The target is large ribosomal subunit protein uL29 from Alphaproteobacteria.

Target sequence: MKVEELKDKNIEQLESSFKELKKEAFNLRFQKANGQLENTSRVKIVRRSVARVMTLIKQKSEKVVER

Starting nanobody, numbered sequentially along the chain: QVQLQESGGGLVQAGGSLTLSCAVSGLIDSLSVVGWFRQAPGKEREFVAAIILVVDMPYYTDSVKGRFTISRDNAKNTVFLQMNSLKPEDTAVYYCAAMKNSGPLKGARPEDFDYWGQGTQVTVSS

Backbone model:
């Protein structure tokens, strides 16, 4: 899932993305433990995506004021 | 389908501490946010704090930042509000409340929350 797609998501959608990213992070950790991890760059991408999703959730939770 | 039950209210002296609990029963997986409101006599119900469950992220109104801490016990489906450095102005009935669908929490109104507890009285004496 691209980072730019995350910016357009509402809080509920971001929470769903967080759950999916956590599942992928768990699967990558399992693959590494079994010596089957081939795409090590994906680990970094997933970690970065989780951090960005959390930042976006925080930002959107604090944006209640209209103009 | 979801029930919220507060406990832990009581009488405490100014400067003291108190911990409120909110036990969540029913379809807790259907909830996105659990939080606390309070209502002092003659005033409207006001937002205090909430936790976004999936990310375990707290949010506080300005008047309680640094004094109150919201947390959860994943094993017991319980949300806590630790209240420190209590002031007489904190005297109110405290309500646990929950949202099914997340939304912004700054300026959150009672109408934004779908489920409510019965309330627990907190009295801070000078």
């Amino acid at each position: 899932m691209k980072v730019e797609e995350l910016k357009d998501k509402n809080i509920e959608q971001l929470e769903s993305s967080f759950k999916e990213l956590k599942k992928e992070a768990f699967n990558l950790r399992f693959q590494k433990a079994n010596g089957q991890l081939e795409n090590t760059s994906r680990v970094k991408i997933v970690r970065r995506s989780v951090a960005r999703v959390m930042t976006l959730i925080k930002q959107k939770s604090e944006k209640v004021v209209e103009r | 389908q979801v029930q919220l039950q507060e406990s832990g209210g009581g009488l405490v002296q100014a400067g003291g501490s108190l911990t409120l609990s909110c036990a969540v029963s029913g379809l807790i997986d259907s909830l996105s946010v659990v939080g606390w409101f309070r209502q002092a006599p003659g005033k409207e119900r006001e937002f205090v704090a909430a936790i976004i469950l999936v990310v375990d992220m707290p949010y506080y109104t300005d008047s309680v930042k640094g004094r109150f801490t919201i947390s959860r016990d994943n094993a017991k489906n319980t949300v806590f509000l630790q209240m420190n450095s209590l002031k007489p102005e904190d005297t109110a009935v405290y309500y646990c409340a929950a949202m099914k669908n997340s939304g912004p929490l700054k300026g959150a109104r009672p109408e934004d929350f779908d489920y409510w507890g019965q309330g627990t009285q907190v009295t801070v004496s000078s």

Every structure and every change in binding described here is a computed prediction, not a measurement.

## Tyr59 to Leu

Q: The binder's Tyr59, in CDR2, rests against the target's Glu62. Is Tyr59 to Leu an upgrade?

A: No, it is predicted to be a large downgrade from the starting design, which remains the running best. The variant has no reliable pose. Leucine lacks tyrosine's reach, flat ring and hydroxyl, so it probably makes a poorer partner for the glutamate.

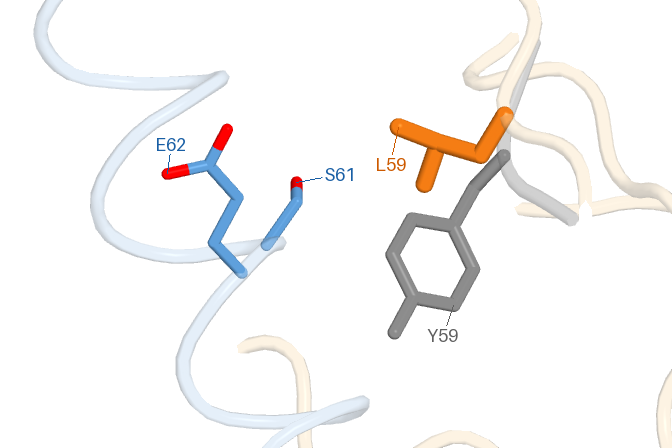
Tyr59 to Leu beside the target's Ser61 and Glu62, with the old side chain gray, the new one orange and target residues blue. The close-ups each come from a single predicted structure, whose polar contacts are dashed; the text follows the consensus of the predictions, so the two can differ.

## Met57 to Asn

Q: Met57, in CDR2, lies against the target's Met54 and Lys58. Does Met57 to Asn bind better or worse than the running best?

A: Much worse, by prediction, so methionine stays. No dependable binding position emerges. A short, polar amide is probably ill suited to the greasy surface formed by a methionine and the stem of a lysine.

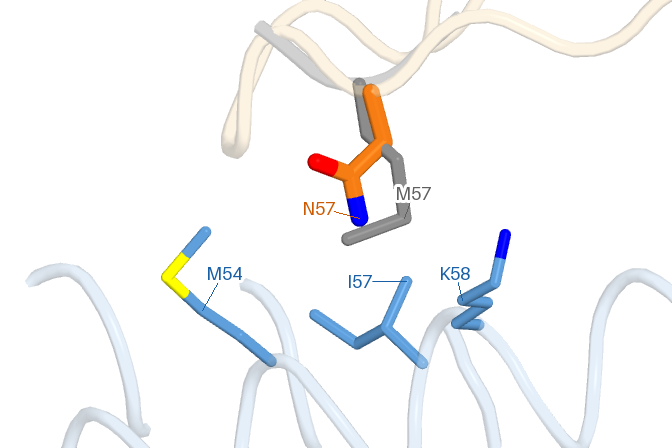
Met57 to Asn, laid onto the earlier design's pose, with the target's Met54, Ile57 and Lys58.

## Met99 to Arg

Q: Met99, in CDR3, has no lasting contact with the target. Does Met99 to Arg help or harm binding?

A: It is predicted to help, and the variant becomes the running best. Arg99 makes no steady contact either, but its loop adjusts. The binder's Ser102 replaces Asn101 against the target's Glu12, and the binder's Lys106 gains a backbone hydrogen bond with the target's Val65. The benefit may come indirectly, through the shape of CDR3.

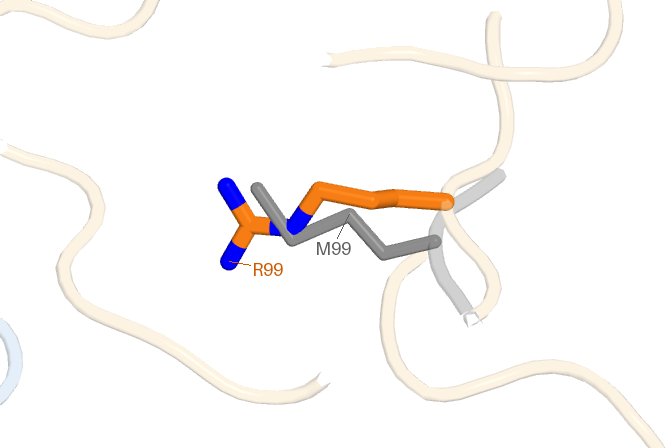
Met99 to Arg, with no target residue close enough to draw.

## Arg109 to Phe

Q: Arg109, in CDR3, leans on the target's Arg67, positive charge beside positive charge. Is Arg109 to Phe enhancing, neutral or detrimental?

A: Strongly detrimental to predicted affinity, so the swap is dropped. The variant cannot be placed with confidence. Removing a like charge sounds attractive, but arginines can stack on each other, and this one may also support its own loop.

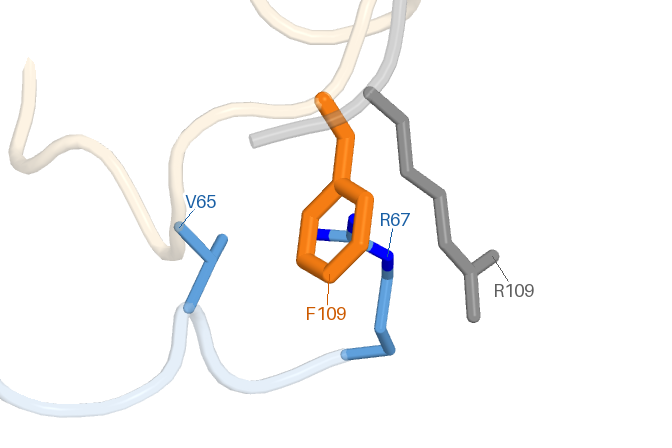
Arg109 to Phe, laid onto the earlier design's pose, with the target's Val65 and Arg67.

## Ser32 to Arg

Q: Ser32, in CDR1, makes no steady contact with the target. Would Ser32 to Arg bind more weakly than the running best, or more strongly?

A: More strongly, according to the prediction, and Arg32 is carried forward. Its only new feature is a position near the target's Lys19, which carries the same charge. The contacts do not explain the gain.

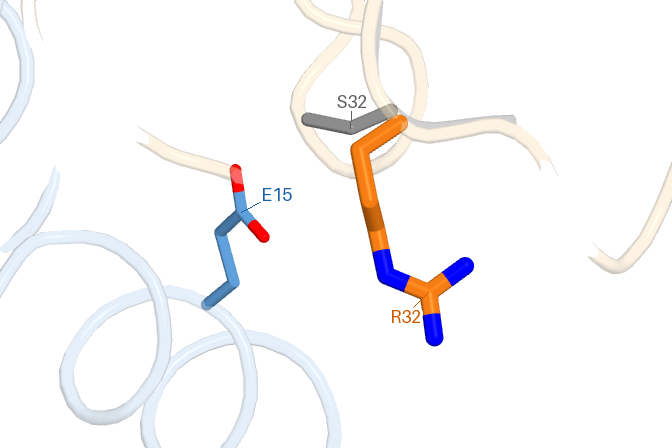
Ser32 to Arg, with the target's Glu15.

## Ile52 to Arg

Q: Ile52, in CDR2, only grazes the target's Glu15, Ile57 and Ser61. Is Ile52 to Arg an upgrade?

A: Yes, a predicted upgrade, and it joins Arg99 and Arg32 in the running best. Arg52 packs against the target's Ile11 and hydrogen-bonds to Ser61, while the binder's Tyr59 also settles against Ser61. The longer side chain likely spans a gap that isoleucine leaves open.

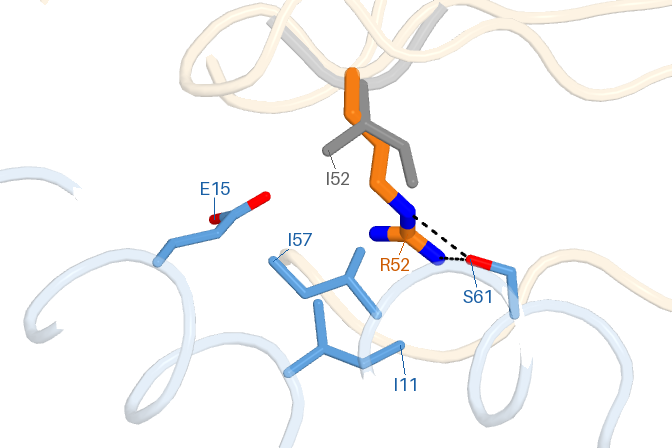
Ile52 to Arg, with the target's Ile11, Glu15, Ile57 and Ser61.

## Asp29 to Ser

Q: Asp29, in CDR1, has no persistent partner on the target. Does Asp29 to Ser bind better or worse than the running best?

A: Neither; predicted binding is about the same, and Asp29 stays. Serine finds no partner either, which suggests that the charge here matters little.

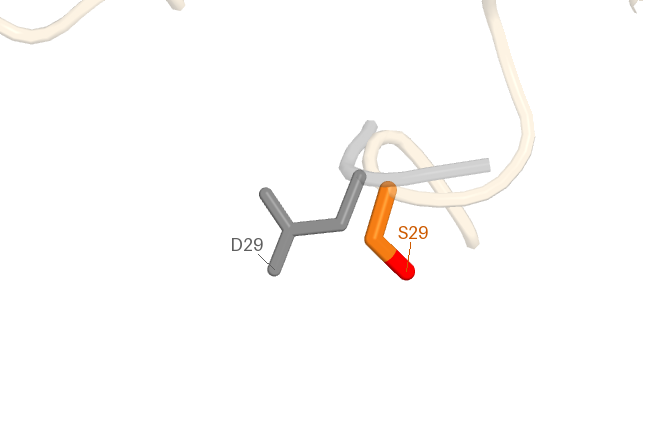
Asp29 to Ser, with no target residue near enough to show.

## Lys106 to Leu

Q: Lys106, in CDR3, forms a backbone-to-backbone hydrogen bond with the target's Ser61 and lies against Glu62. Does Lys106 to Leu help or harm?

A: Neither, really, in the prediction, so lysine is kept. Leu106 preserves those contacts, adds backbone bonds with the target's Lys63 and Val65, and packs against Lys63 and Val64. A longer list of contacts need not mean tighter binding, and the lysine's charge appears dispensable.

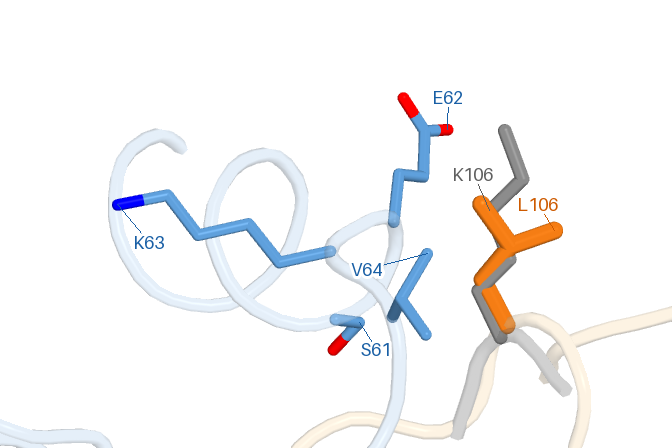
Lys106 to Leu, with the target's Ser61, Glu62, Lys63 and Val64.

## Arg52 to Tyr

Q: The binder's Arg52 touches the target's Ile11 and hydrogen-bonds to Ser61. Is Arg52 to Tyr enhancing, neutral or detrimental?

A: Neutral for predicted affinity, and Arg52 remains. Tyrosine packs against both residues without the hydrogen bond, and the binder's Ser102 loses touch with the target's Glu12. Since arginine and tyrosine fare alike and both outreach isoleucine, length probably matters more here than charge.

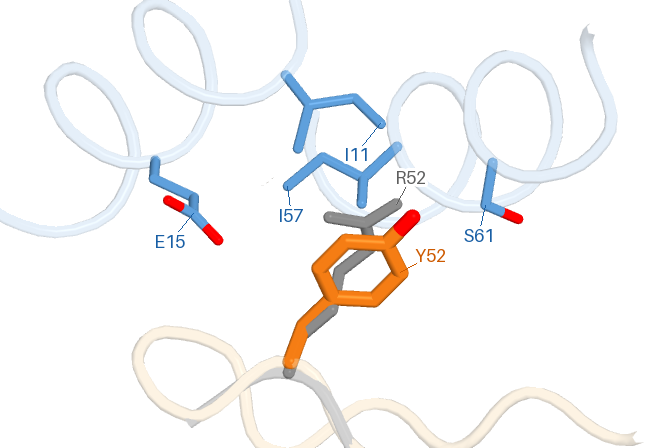
Arg52 to Tyr, with the target's Ile11, Glu15, Ile57 and Ser61.

## Lys106 to Arg

Q: The binder's Lys106 still holds the target's Ser61 by the backbone and rests on Glu62. Would Lys106 to Arg bind more weakly or more strongly?

A: Probably neither; the two are predicted to be roughly equal, and the running best stands. Arg106 keeps those contacts, adds hydrogen bonds to the backbone of the target's Glu62 and Val65, and touches Val64. The extra bonds may merely replace bonds to water.

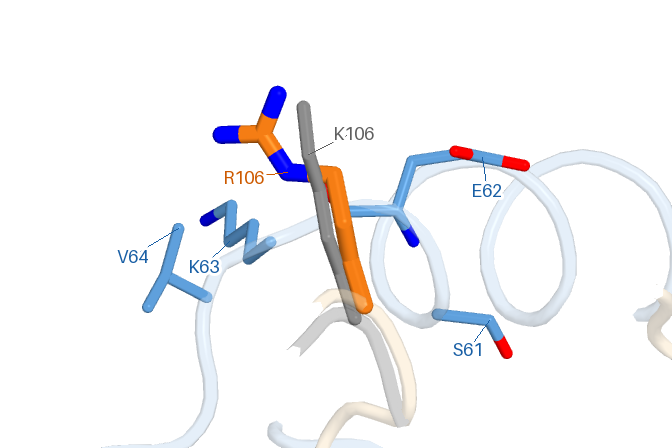
Lys106 to Arg, with the target's Ser61, Glu62, Lys63 and Val64.

## Met57 to Phe

Q: The binder's Met57 now nestles against the target's Met54, Ile57 and Lys58. Is Met57 to Phe an upgrade?

A: No, a predicted downgrade, so it is set aside. Phe57 reaches Met54 and Lys58 but misses Ile57. Taken with the larger loss for asparagine, this suggests that the site wants a side chain both hydrophobic and flexible enough to follow the helix surface.

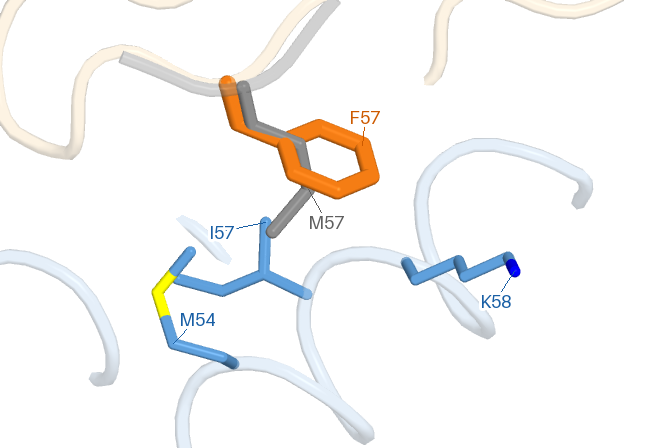
Met57 to Phe, with the target's Met54, Ile57 and Lys58.

## Lys106 to Gln

Q: Consider again the binder's Lys106, with its backbone bond to the target's Ser61 and its packing against Glu62. Does Lys106 to Gln bind better or worse?

A: Neither; binding is expected to stay about the same, and lysine stays too. Gln106 retains both contacts, gains a backbone bond with the target's Val65 and touches Val64. Greasy, charged and neutral polar side chains all serve, so this position likely works mainly through its backbone.

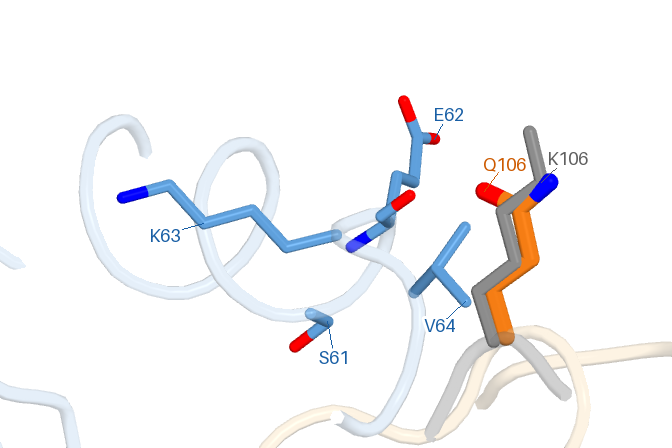
Lys106 to Gln, with the target's Ser61, Glu62, Lys63 and Val64.

## Gly103 to Leu

Q: Gly103, in CDR3, just brushes the target's Ile11. Does Gly103 to Leu help or harm?

A: Neither, as modelled, and glycine is retained. Leucine also only skims Ile11. The binder's Pro104 gains packing against the target's Ile11 and Ser61, but Tyr59 leaves that serine and the binder's Arg109 moves away from the target's Arg67. The changes may simply cancel.

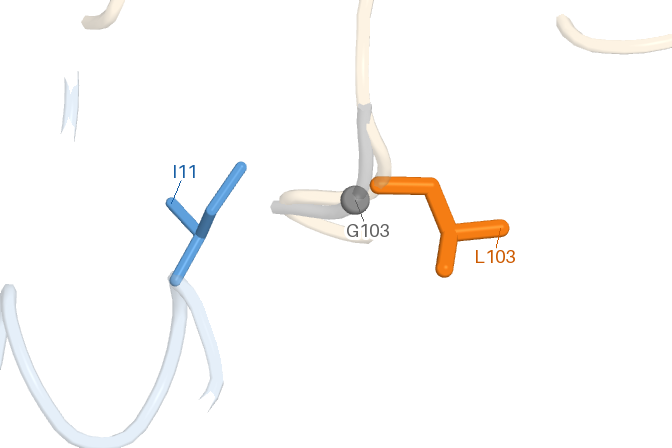
Gly103 to Leu, with the target's Ile11.

## Ser102 to Arg

Q: Ser102, in CDR3, sits against the target's Ile11 and Glu12 and hydrogen-bonds to Glu15. Is Ser102 to Arg enhancing, neutral or detrimental?

A: It is predicted to be strongly detrimental, so serine stays. Arg102 keeps the packing and even forms a salt bridge with Glu15, so the contacts alone do not account for the loss. Perhaps a bulky side chain strains a close fit that suits a small hydroxyl.

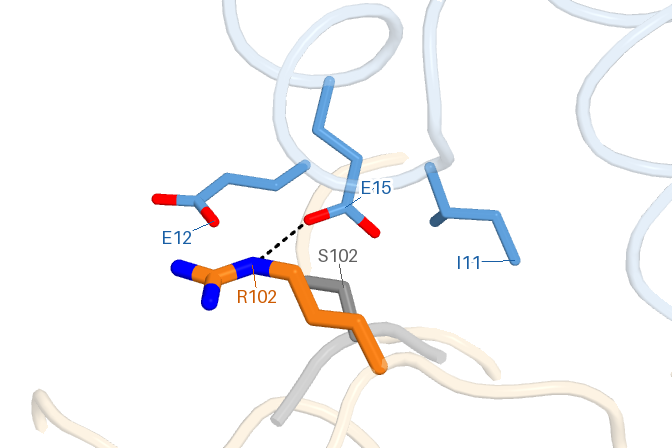
Ser102 to Arg, with the target's Ile11, Glu12 and Glu15.

## Gly103 to Ile

Q: The binder's Gly103 has only its faint contact with the target's Ile11. Would Gly103 to Ile bind more weakly or more strongly?

A: Probably neither; predicted binding is roughly equal, and the running best is unchanged. Ile103 packs against the target's Val65, and the binder's Pro104 meets Ile11. As with leucine, there seems to be room for bulk but little reward for it.

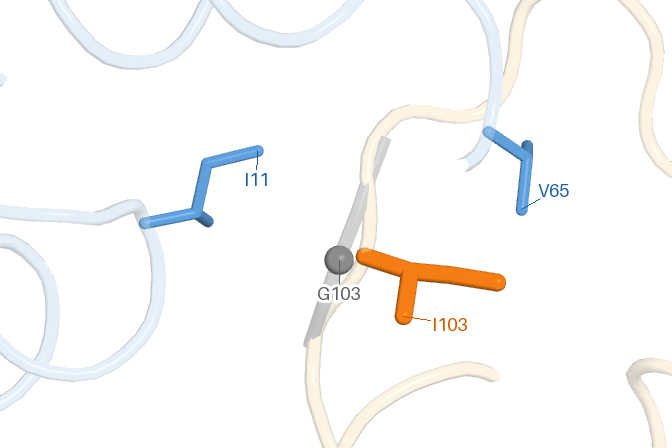
Gly103 to Ile, with the target's Ile11 and Val65.

## Leu105 to Ser

Q: Leu105, in CDR3, shares a backbone hydrogen bond with the target's Ser61. Is Leu105 to Ser an upgrade?

A: No, the prediction is a downgrade, and leucine is kept. The binder shifts, leaving Ser105 only grazing the target's Val64. Binder residues 105 and 106 both lose their backbone bonds to Ser61, Tyr59 leaves the target's Glu62, and Ser102 leaves its Ile11. The binder's Phe47 and Tyr59 meet the target's Val65 instead. Leucine's side chain probably holds the loop where its backbone can pair with the target.

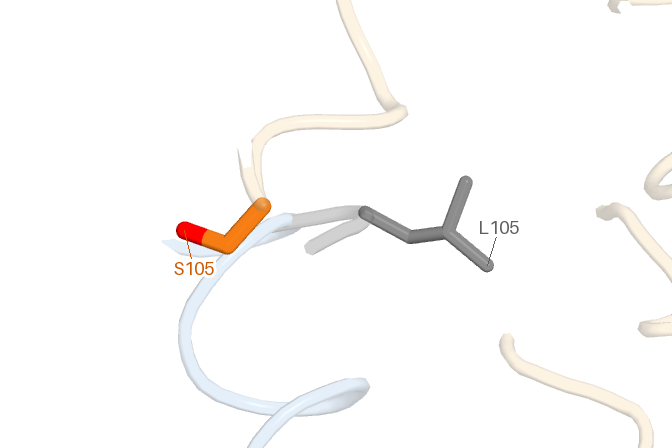
Leu105 to Ser, with the old binder laid onto the new pose and no target residue close enough to draw.

## What this target wants

The best design carries Ser32 to Arg, Ile52 to Arg and Met99 to Arg. It is predicted to bind far better than the start, with a confidently modelled interface.

Final sequence: QVQLQESGGGLVQAGGSLTLSCAVSGLIDSLRVVGWFRQAPGKEREFVAAIRLVVDMPYYTDSVKGRFTISRDNAKNTVFLQMNSLKPEDTAVYYCAARKNSGPLKGARPEDFDYWGQGTQVTVSS

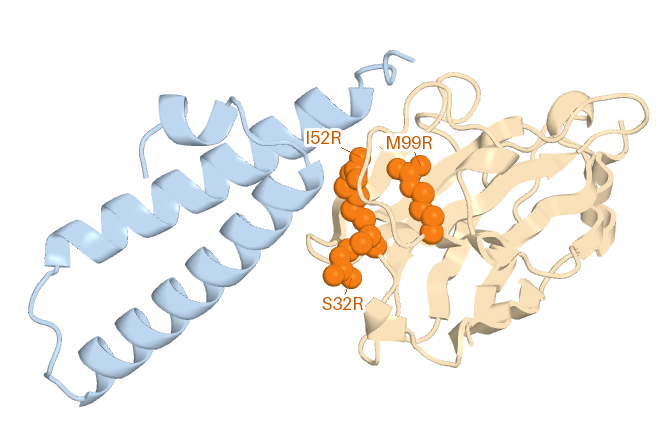
The final complex, with the target pale blue, the binder pale orange and the side chains that differ from the start as orange spheres.

In CDR2, the predictions favor flexible, hydrophobic Met57 against the target's Met54, Ile57 and Lys58, and aromatic Tyr59 against its Ser61 and Glu62. Binder position 52 does best with a long side chain, arginine or tyrosine, that reaches the target's Ile11 and Ser61. The binder's Val54 and Val55 also pack against the helices, though neither is tested.

In CDR3, they favor small, polar Ser102 at the target's Glu15, and Leu105 to support backbone pairing with its Ser61. They also favor keeping Arg109 near the target's Arg67, which forms a salt bridge with the binder's Asp112. Arginines at binder positions 32 and 99 help predicted binding without an evident favorable contact, while positions 29, 103 and 106 tolerate the swaps tried.

The predictions argue against a short polar residue or rigid ring at binder position 57, leucine at 59, arginine at 102, serine at 105 and phenylalanine at 109. On this target, they reward preserving the close fit more than adding a salt bridge or removing a like charge.